The target was Protein C10 from Neoptera.

Target sequence: MTGLPIFTPEIAKAVLTDILTALNTPENTQKLTEAKENSGNEMLKMMQFVFPIVVQIEMDVIKNYGFSESREGTVQFVKLLRTLEREDPEVAQLHSQVRSYFLPPVLNSHINCSTEASL

Starting nanobody, numbered sequentially along the chain: QVQLVETGGGLVQAGGSLRLSCAASGSTISTYAMGWFRQAPGKEREFVATITADGGRTYYADSVKGRFTISRDNGKNMVYLQMHSLKPEDTAIYYCAASGLPKAVFISNYPYWGQGTQVTVSS

All structures and changes in binding reported here were computed, not measured.

## Candidate 1: A104P

A104, in the binder's CDR3, only grazed target N64 and Y65. A104P was flagged as probably tighter than the starting design and became the template, the best design so far, on which further mutations were made. Proline touched the same residues just as lightly, but binder F37 gained contact with target I6, and binder V105 with target F7 and F67, while binder R57 lost its hydrogen bond to target Y65. Proline restricts the backbone and may have held the loop in a better-fitting shape.

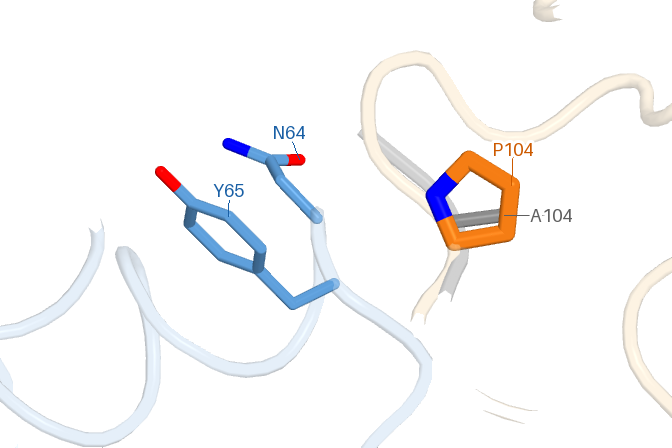
A104P beside target N64 and Y65, with the old side chain in gray, the new one in orange and target residues in blue. The close-ups each come from a single predicted structure, whose polar contacts are dashed; the discussion ignores those that don't recur across predictions.

## Candidate 2: T52Q/L101I

T52 in CDR2 had no stable target contact, and L101 in CDR3 brushed target K63, N64 and G66. The double mutant was predicted to bind more strongly than the template and replaced it. Q52 just reached target Y65, whereas I101 packed against Y65 and G66. The β-branched isoleucine plausibly fitted this surface better, although the mutations were not separated here.

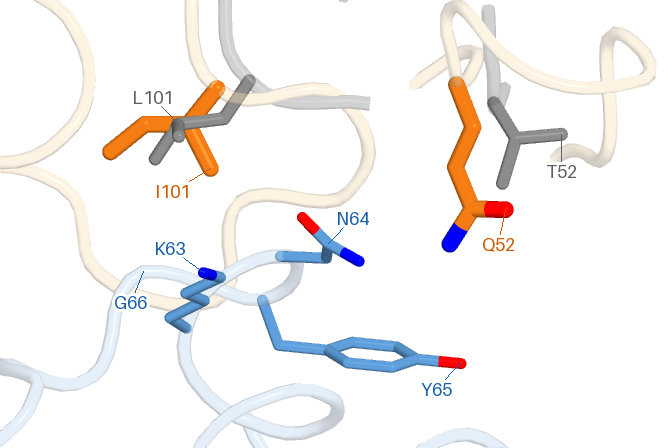
T52Q/L101I with target K63, N64, Y65 and G66.

## Candidate 3: P102L

P102 in CDR3 rested against target N64. With P102L, binding was expected to decrease, and the template was kept. Leucine, though larger, barely reached N64, suggesting that the proline ring's shape or rigidity mattered more than hydrophobic bulk.

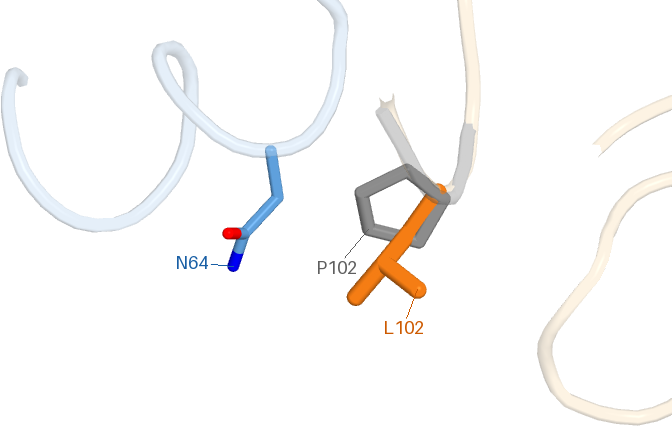
P102L beside target N64.

## Candidate 4: Y59I/V105W

Y59 in CDR2 packed against target E10 and I11. V105 in CDR3 made backbone hydrogen bonds with target I6 and Y65 and packed against F7, Y65 and F67. The pair was flagged as probably far looser than the template. No reliable complex was modelled. Tryptophan may have been too large for the enclosed valine site, but the loss of the tyrosine could also have contributed.

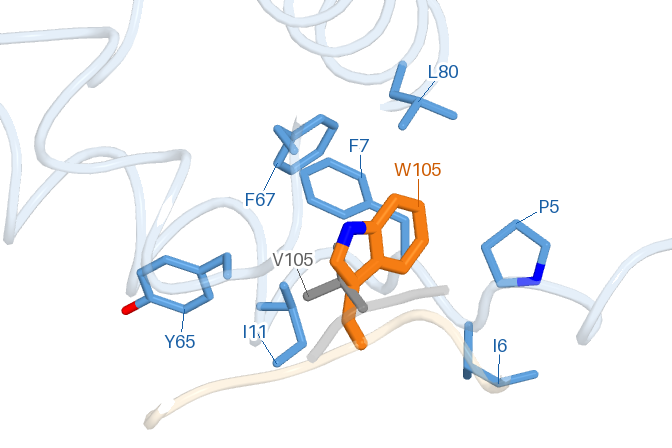
V105W among target I6, F7, I11, Y65 and F67.

## Candidate 5: Y59E/P102T

These mutations replaced the tyrosine lying on target E10 and I11 and the proline lying on target N64. The candidate was predicted to bind much more weakly than the template. E59 retained I11 and hydrogen-bonded to target T8 but lost E10, and T102 scarcely touched N64. Binder V105 gained contact with target I11, while the binder's framework K65 lost its salt bridge to target E10. A new carboxylate near E10 was probably unfavorable.

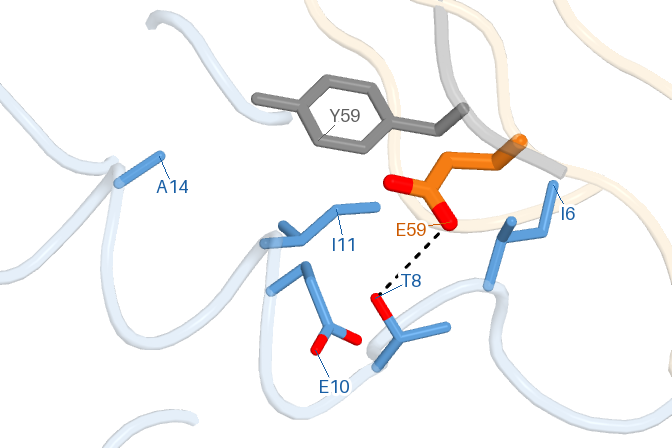
Y59E with target T8, E10, I11 and A14.

## Candidate 6: Y59E

Here the tyrosine covering target E10 and I11 was replaced on its own. Binding was expected to decrease relative to the template. Glutamate kept only the I11 contact, consistent with lost ring packing and repulsion from E10. The drop was smaller than for candidate 5, implying that P102T had added to that loss.

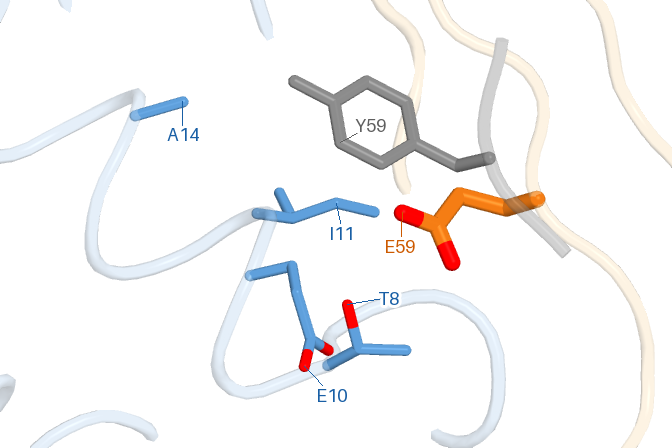
Y59E near target T8, E10, I11 and A14.

## Candidate 7: I101G/P104A

I101 packed against target Y65 and G66, and P104 lay lightly against N64 and Y65. I101G/P104A was flagged as probably much looser than the template. Its placement on the target was uncertain. Removing a packing side chain and a proline together may have left CDR3 too flexible.

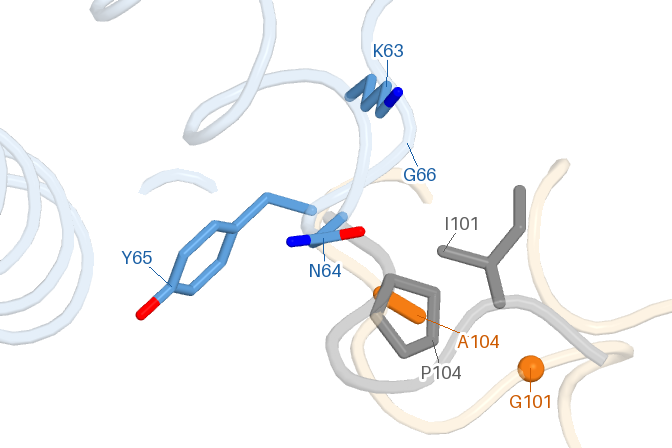
I101G/P104A with target K63, N64, Y65 and G66.

## Candidate 8: I101L/P104A

The same two residues, which sat along target N64 to G66, were returned to their starting identities, leaving only T52Q. This binder was predicted to bind far more weakly than the template. L101 and A104 made only glancing contacts, although binder V105 picked up target I11. The earlier gains therefore seemed to rest on I101 and P104 together, and Q52 could not sustain them alone.

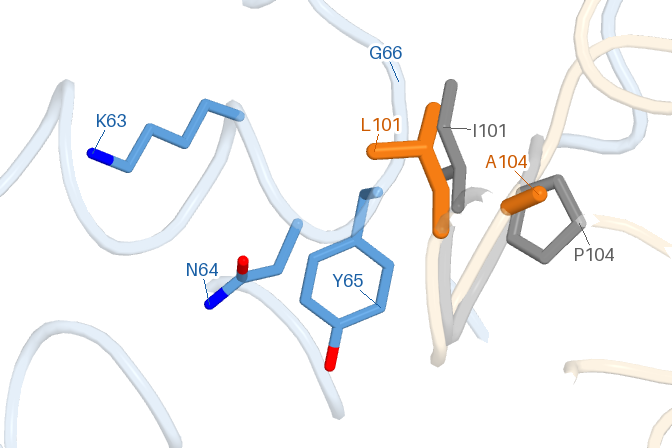
I101L/P104A beside target K63, N64, Y65 and G66.

## Candidate 9: S108D

S108 in CDR3 skimmed target T2 and G3. With S108D, binding was expected to stay about level, and the template was unchanged. Aspartate packed against G3 and hydrogen-bonded to its backbone. At this probably exposed edge, the new bond may simply have replaced one to water.

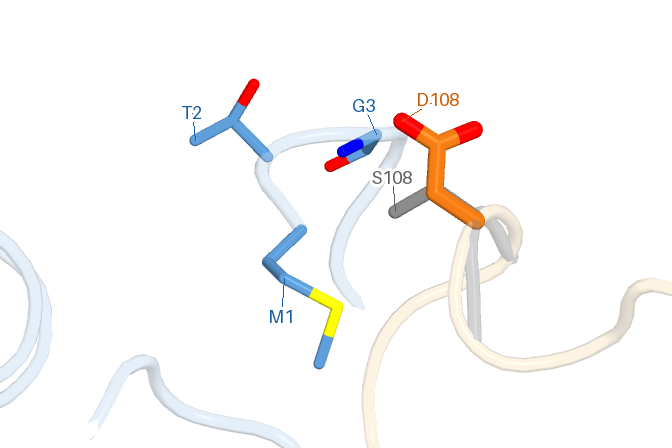
S108D near target M1, T2 and G3.

## Candidate 10: Y59P/N109L

Y59 covered target E10 and I11, while N109 in CDR3 packed against target G66 and hydrogen-bonded to its backbone. The pair was flagged as probably far looser than the template. No dependable binding geometry emerged. Proline could have distorted the strand at position 59, and leucine cannot form a side-chain hydrogen bond, so either might have been responsible.

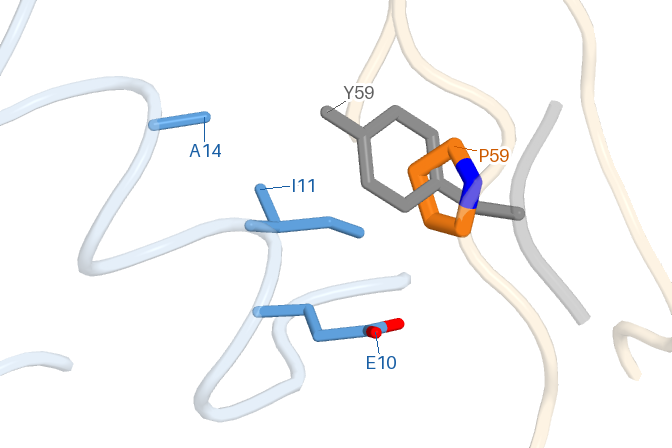
Y59P with target E10, I11 and A14.

## Candidate 11: K103L

K103 in CDR3 formed a salt bridge with target D18, made a backbone hydrogen bond with N64 and packed against Y65. The K103L binder was predicted to bind much more weakly than the template. This single mutation left the complex without a credible model. Leucine is nonpolar like the lysine stem but lacks its reach and charge, which pointed to the D18 salt bridge as an anchor.

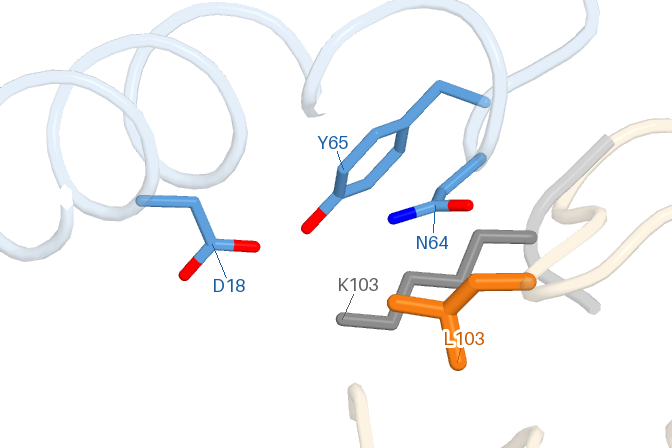
K103L with target D18, N64 and Y65.

## Candidate 12: I101A/N109D

I101 lay against target Y65 and G66, and N109 hydrogen-bonded to the G66 backbone. With both mutated, binding was expected to fall sharply. The binder could not be placed with confidence. Alanine offers less packing surface, and aspartate lacks the amide hydrogen-bond donor, so both may have weakened the hold around G66.

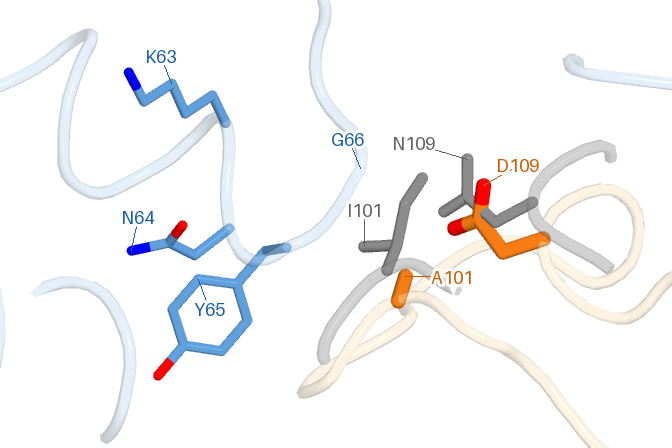
I101A/N109D with target K63, N64, Y65 and G66.

## Candidate 13: F106G/S108Q

F106 in CDR3 packed against target P5, G66, F67, Q76 and L80, while S108 skimmed T2 and G3. This candidate was flagged as probably looser than the template. G106 only grazed target I6, and Q108 made no lasting contact. Losing the ring was the likelier cause, perhaps partly offset by new contacts from binder I101 to target N64 and from the binder V105 backbone to target F7.

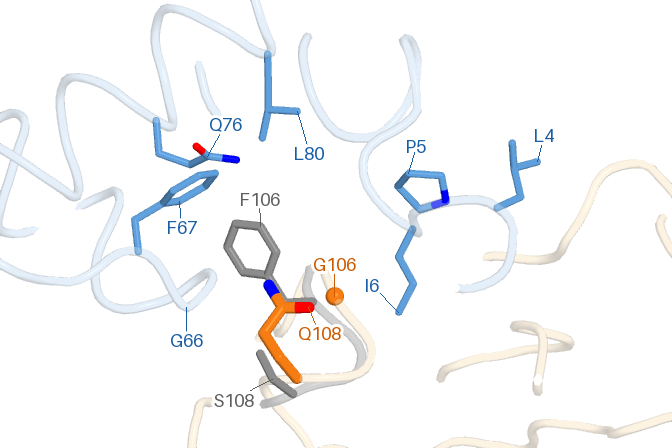
F106G/S108Q with target P5, I6, G66, F67, Q76 and L80.

## Candidate 14: P104I/V105M

P104 sat lightly on target N64 and Y65, and V105 nestled among F7, Y65 and F67. The double mutant was predicted to bind far more weakly than the template. No trustworthy complex was obtained. As in candidate 4, a larger residue at 105 may have crowded the site, although the proline was lost at the same time.

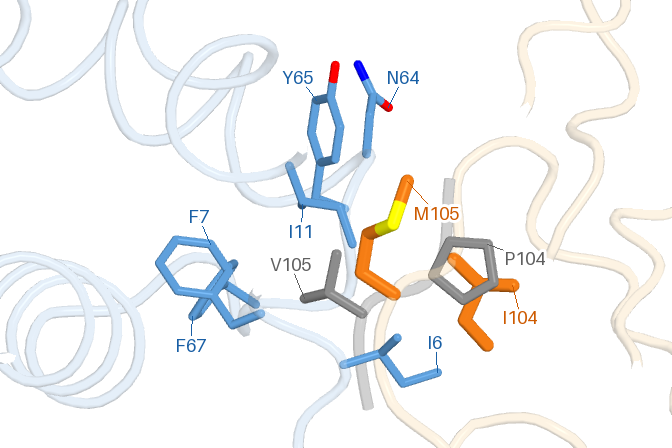
P104I/V105M with target I6, F7, I11, N64, Y65 and F67.

## Candidate 15: Y59F/F106T

Y59 lay on target E10 and I11, and F106 occupied the patch around target F67 and L80. With Y59F/F106T, binding was expected to decrease greatly. F59 preserved both contacts, whereas T106 merely brushed target L4, P5 and I6, making the loss of F106 the more plausible cause. The contacts did not explain why this pair fared worse than candidate 13, which had no side chain at 106.

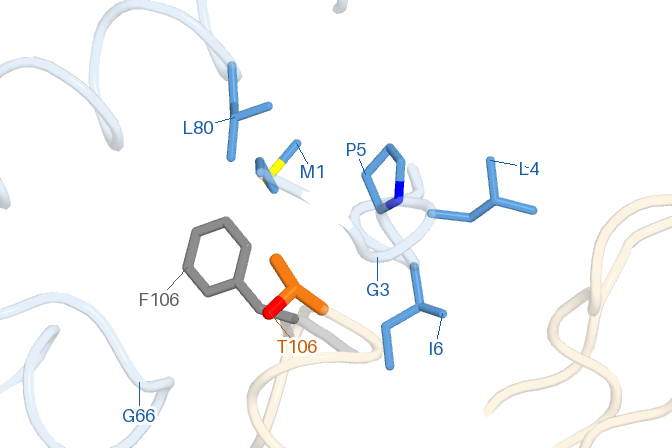
F106T with target L4, P5, I6, G66 and L80.

## Candidate 16: Q52H

Q52 made only a marginal contact with target Y65. Q52H was flagged as probably indistinguishable from the template and was not carried forward. Histidine touched Y65 just as lightly, and binder I107 gained packing against target L4 without evident benefit. Position 52 appeared to be peripheral.

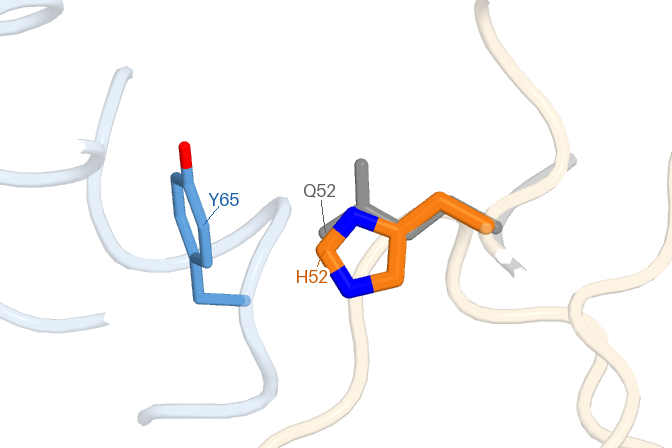
Q52H beside target Y65.

## Candidate 17: I107Y/P111N

I107 in CDR3 made a backbone hydrogen bond with target L4, and P111, later in that loop, had no stable target contact. This binder was predicted to bind more strongly than the template and replaced it. Y107 kept the hydrogen bond and packed against target L4, P5 and I6, while N111 remained out of contact. A broad ring covering this nonpolar stretch was the likely benefit, although an indirect effect of P111N could not be excluded.

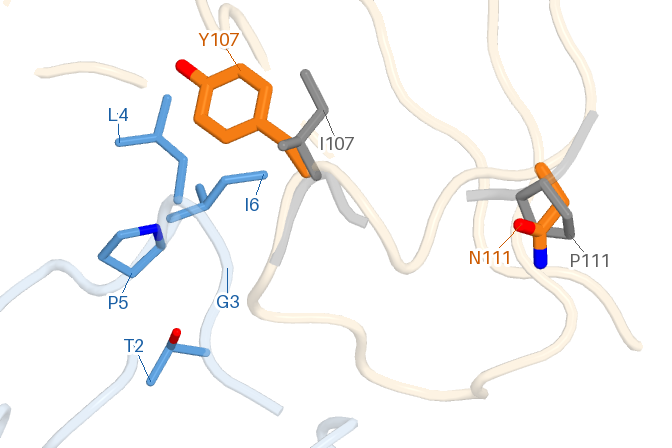
I107Y/P111N with target L4, P5 and I6.

## The final design and the target's preferences

Candidate 17 was the best design overall, carrying T52Q/L101I/A104P/I107Y/P111N. Its interface was modelled with confidence, and it was predicted to bind far more strongly than the starting nanobody.

Final sequence: QVQLVETGGGLVQAGGSLRLSCAASGSTISTYAMGWFRQAPGKEREFVATIQADGGRTYYADSVKGRFTISRDNGKNMVYLQMHSLKPEDTAIYYCAASGIPKPVFYSNYNYWGQGTQVTVSS

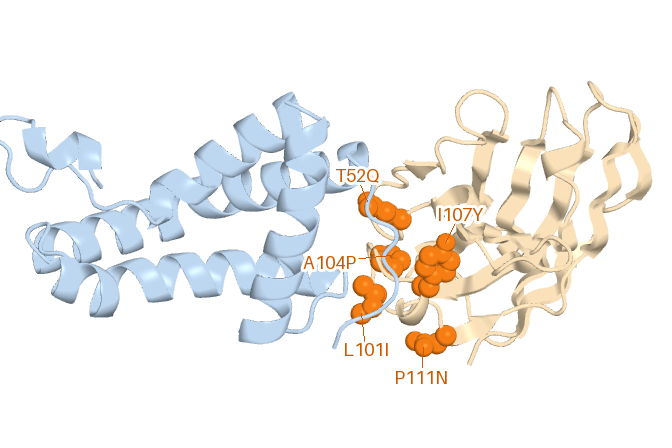
The whole final complex, with the target in pale blue, the binder in pale orange and side chains that differ from the start as orange spheres.

The predictions favored a CDR3 shaped to fit two target segments, G3 to F7 and N64 to F67, and held to them by backbone hydrogen bonds from binder positions 103, 105 and 107. The preferred side chains were isoleucine at 101, prolines at 102 and 104, and a positively charged lysine at 103 reaching target D18. A compact valine at 105 suited target F7, Y65 and F67, and aromatic rings at 106 and 107 covered the patch around F67 and L80 and the L4 to I6 stretch, respectively. Outside CDR3, binder Y59 lay on target E10 and I11, with framework K65 pairing with E10 and framework F37 and F47 packing against target I6.

The predictions argued against removing the charge at 103, placing an acid at 59 or replacing either proline. On the less direct evidence of paired mutations, they also disfavored shrinking 101 or 106, enlarging 105 and replacing N109. The lone substitutions at peripheral positions 52 and 108 made little predicted difference, even when one added a hydrogen bond.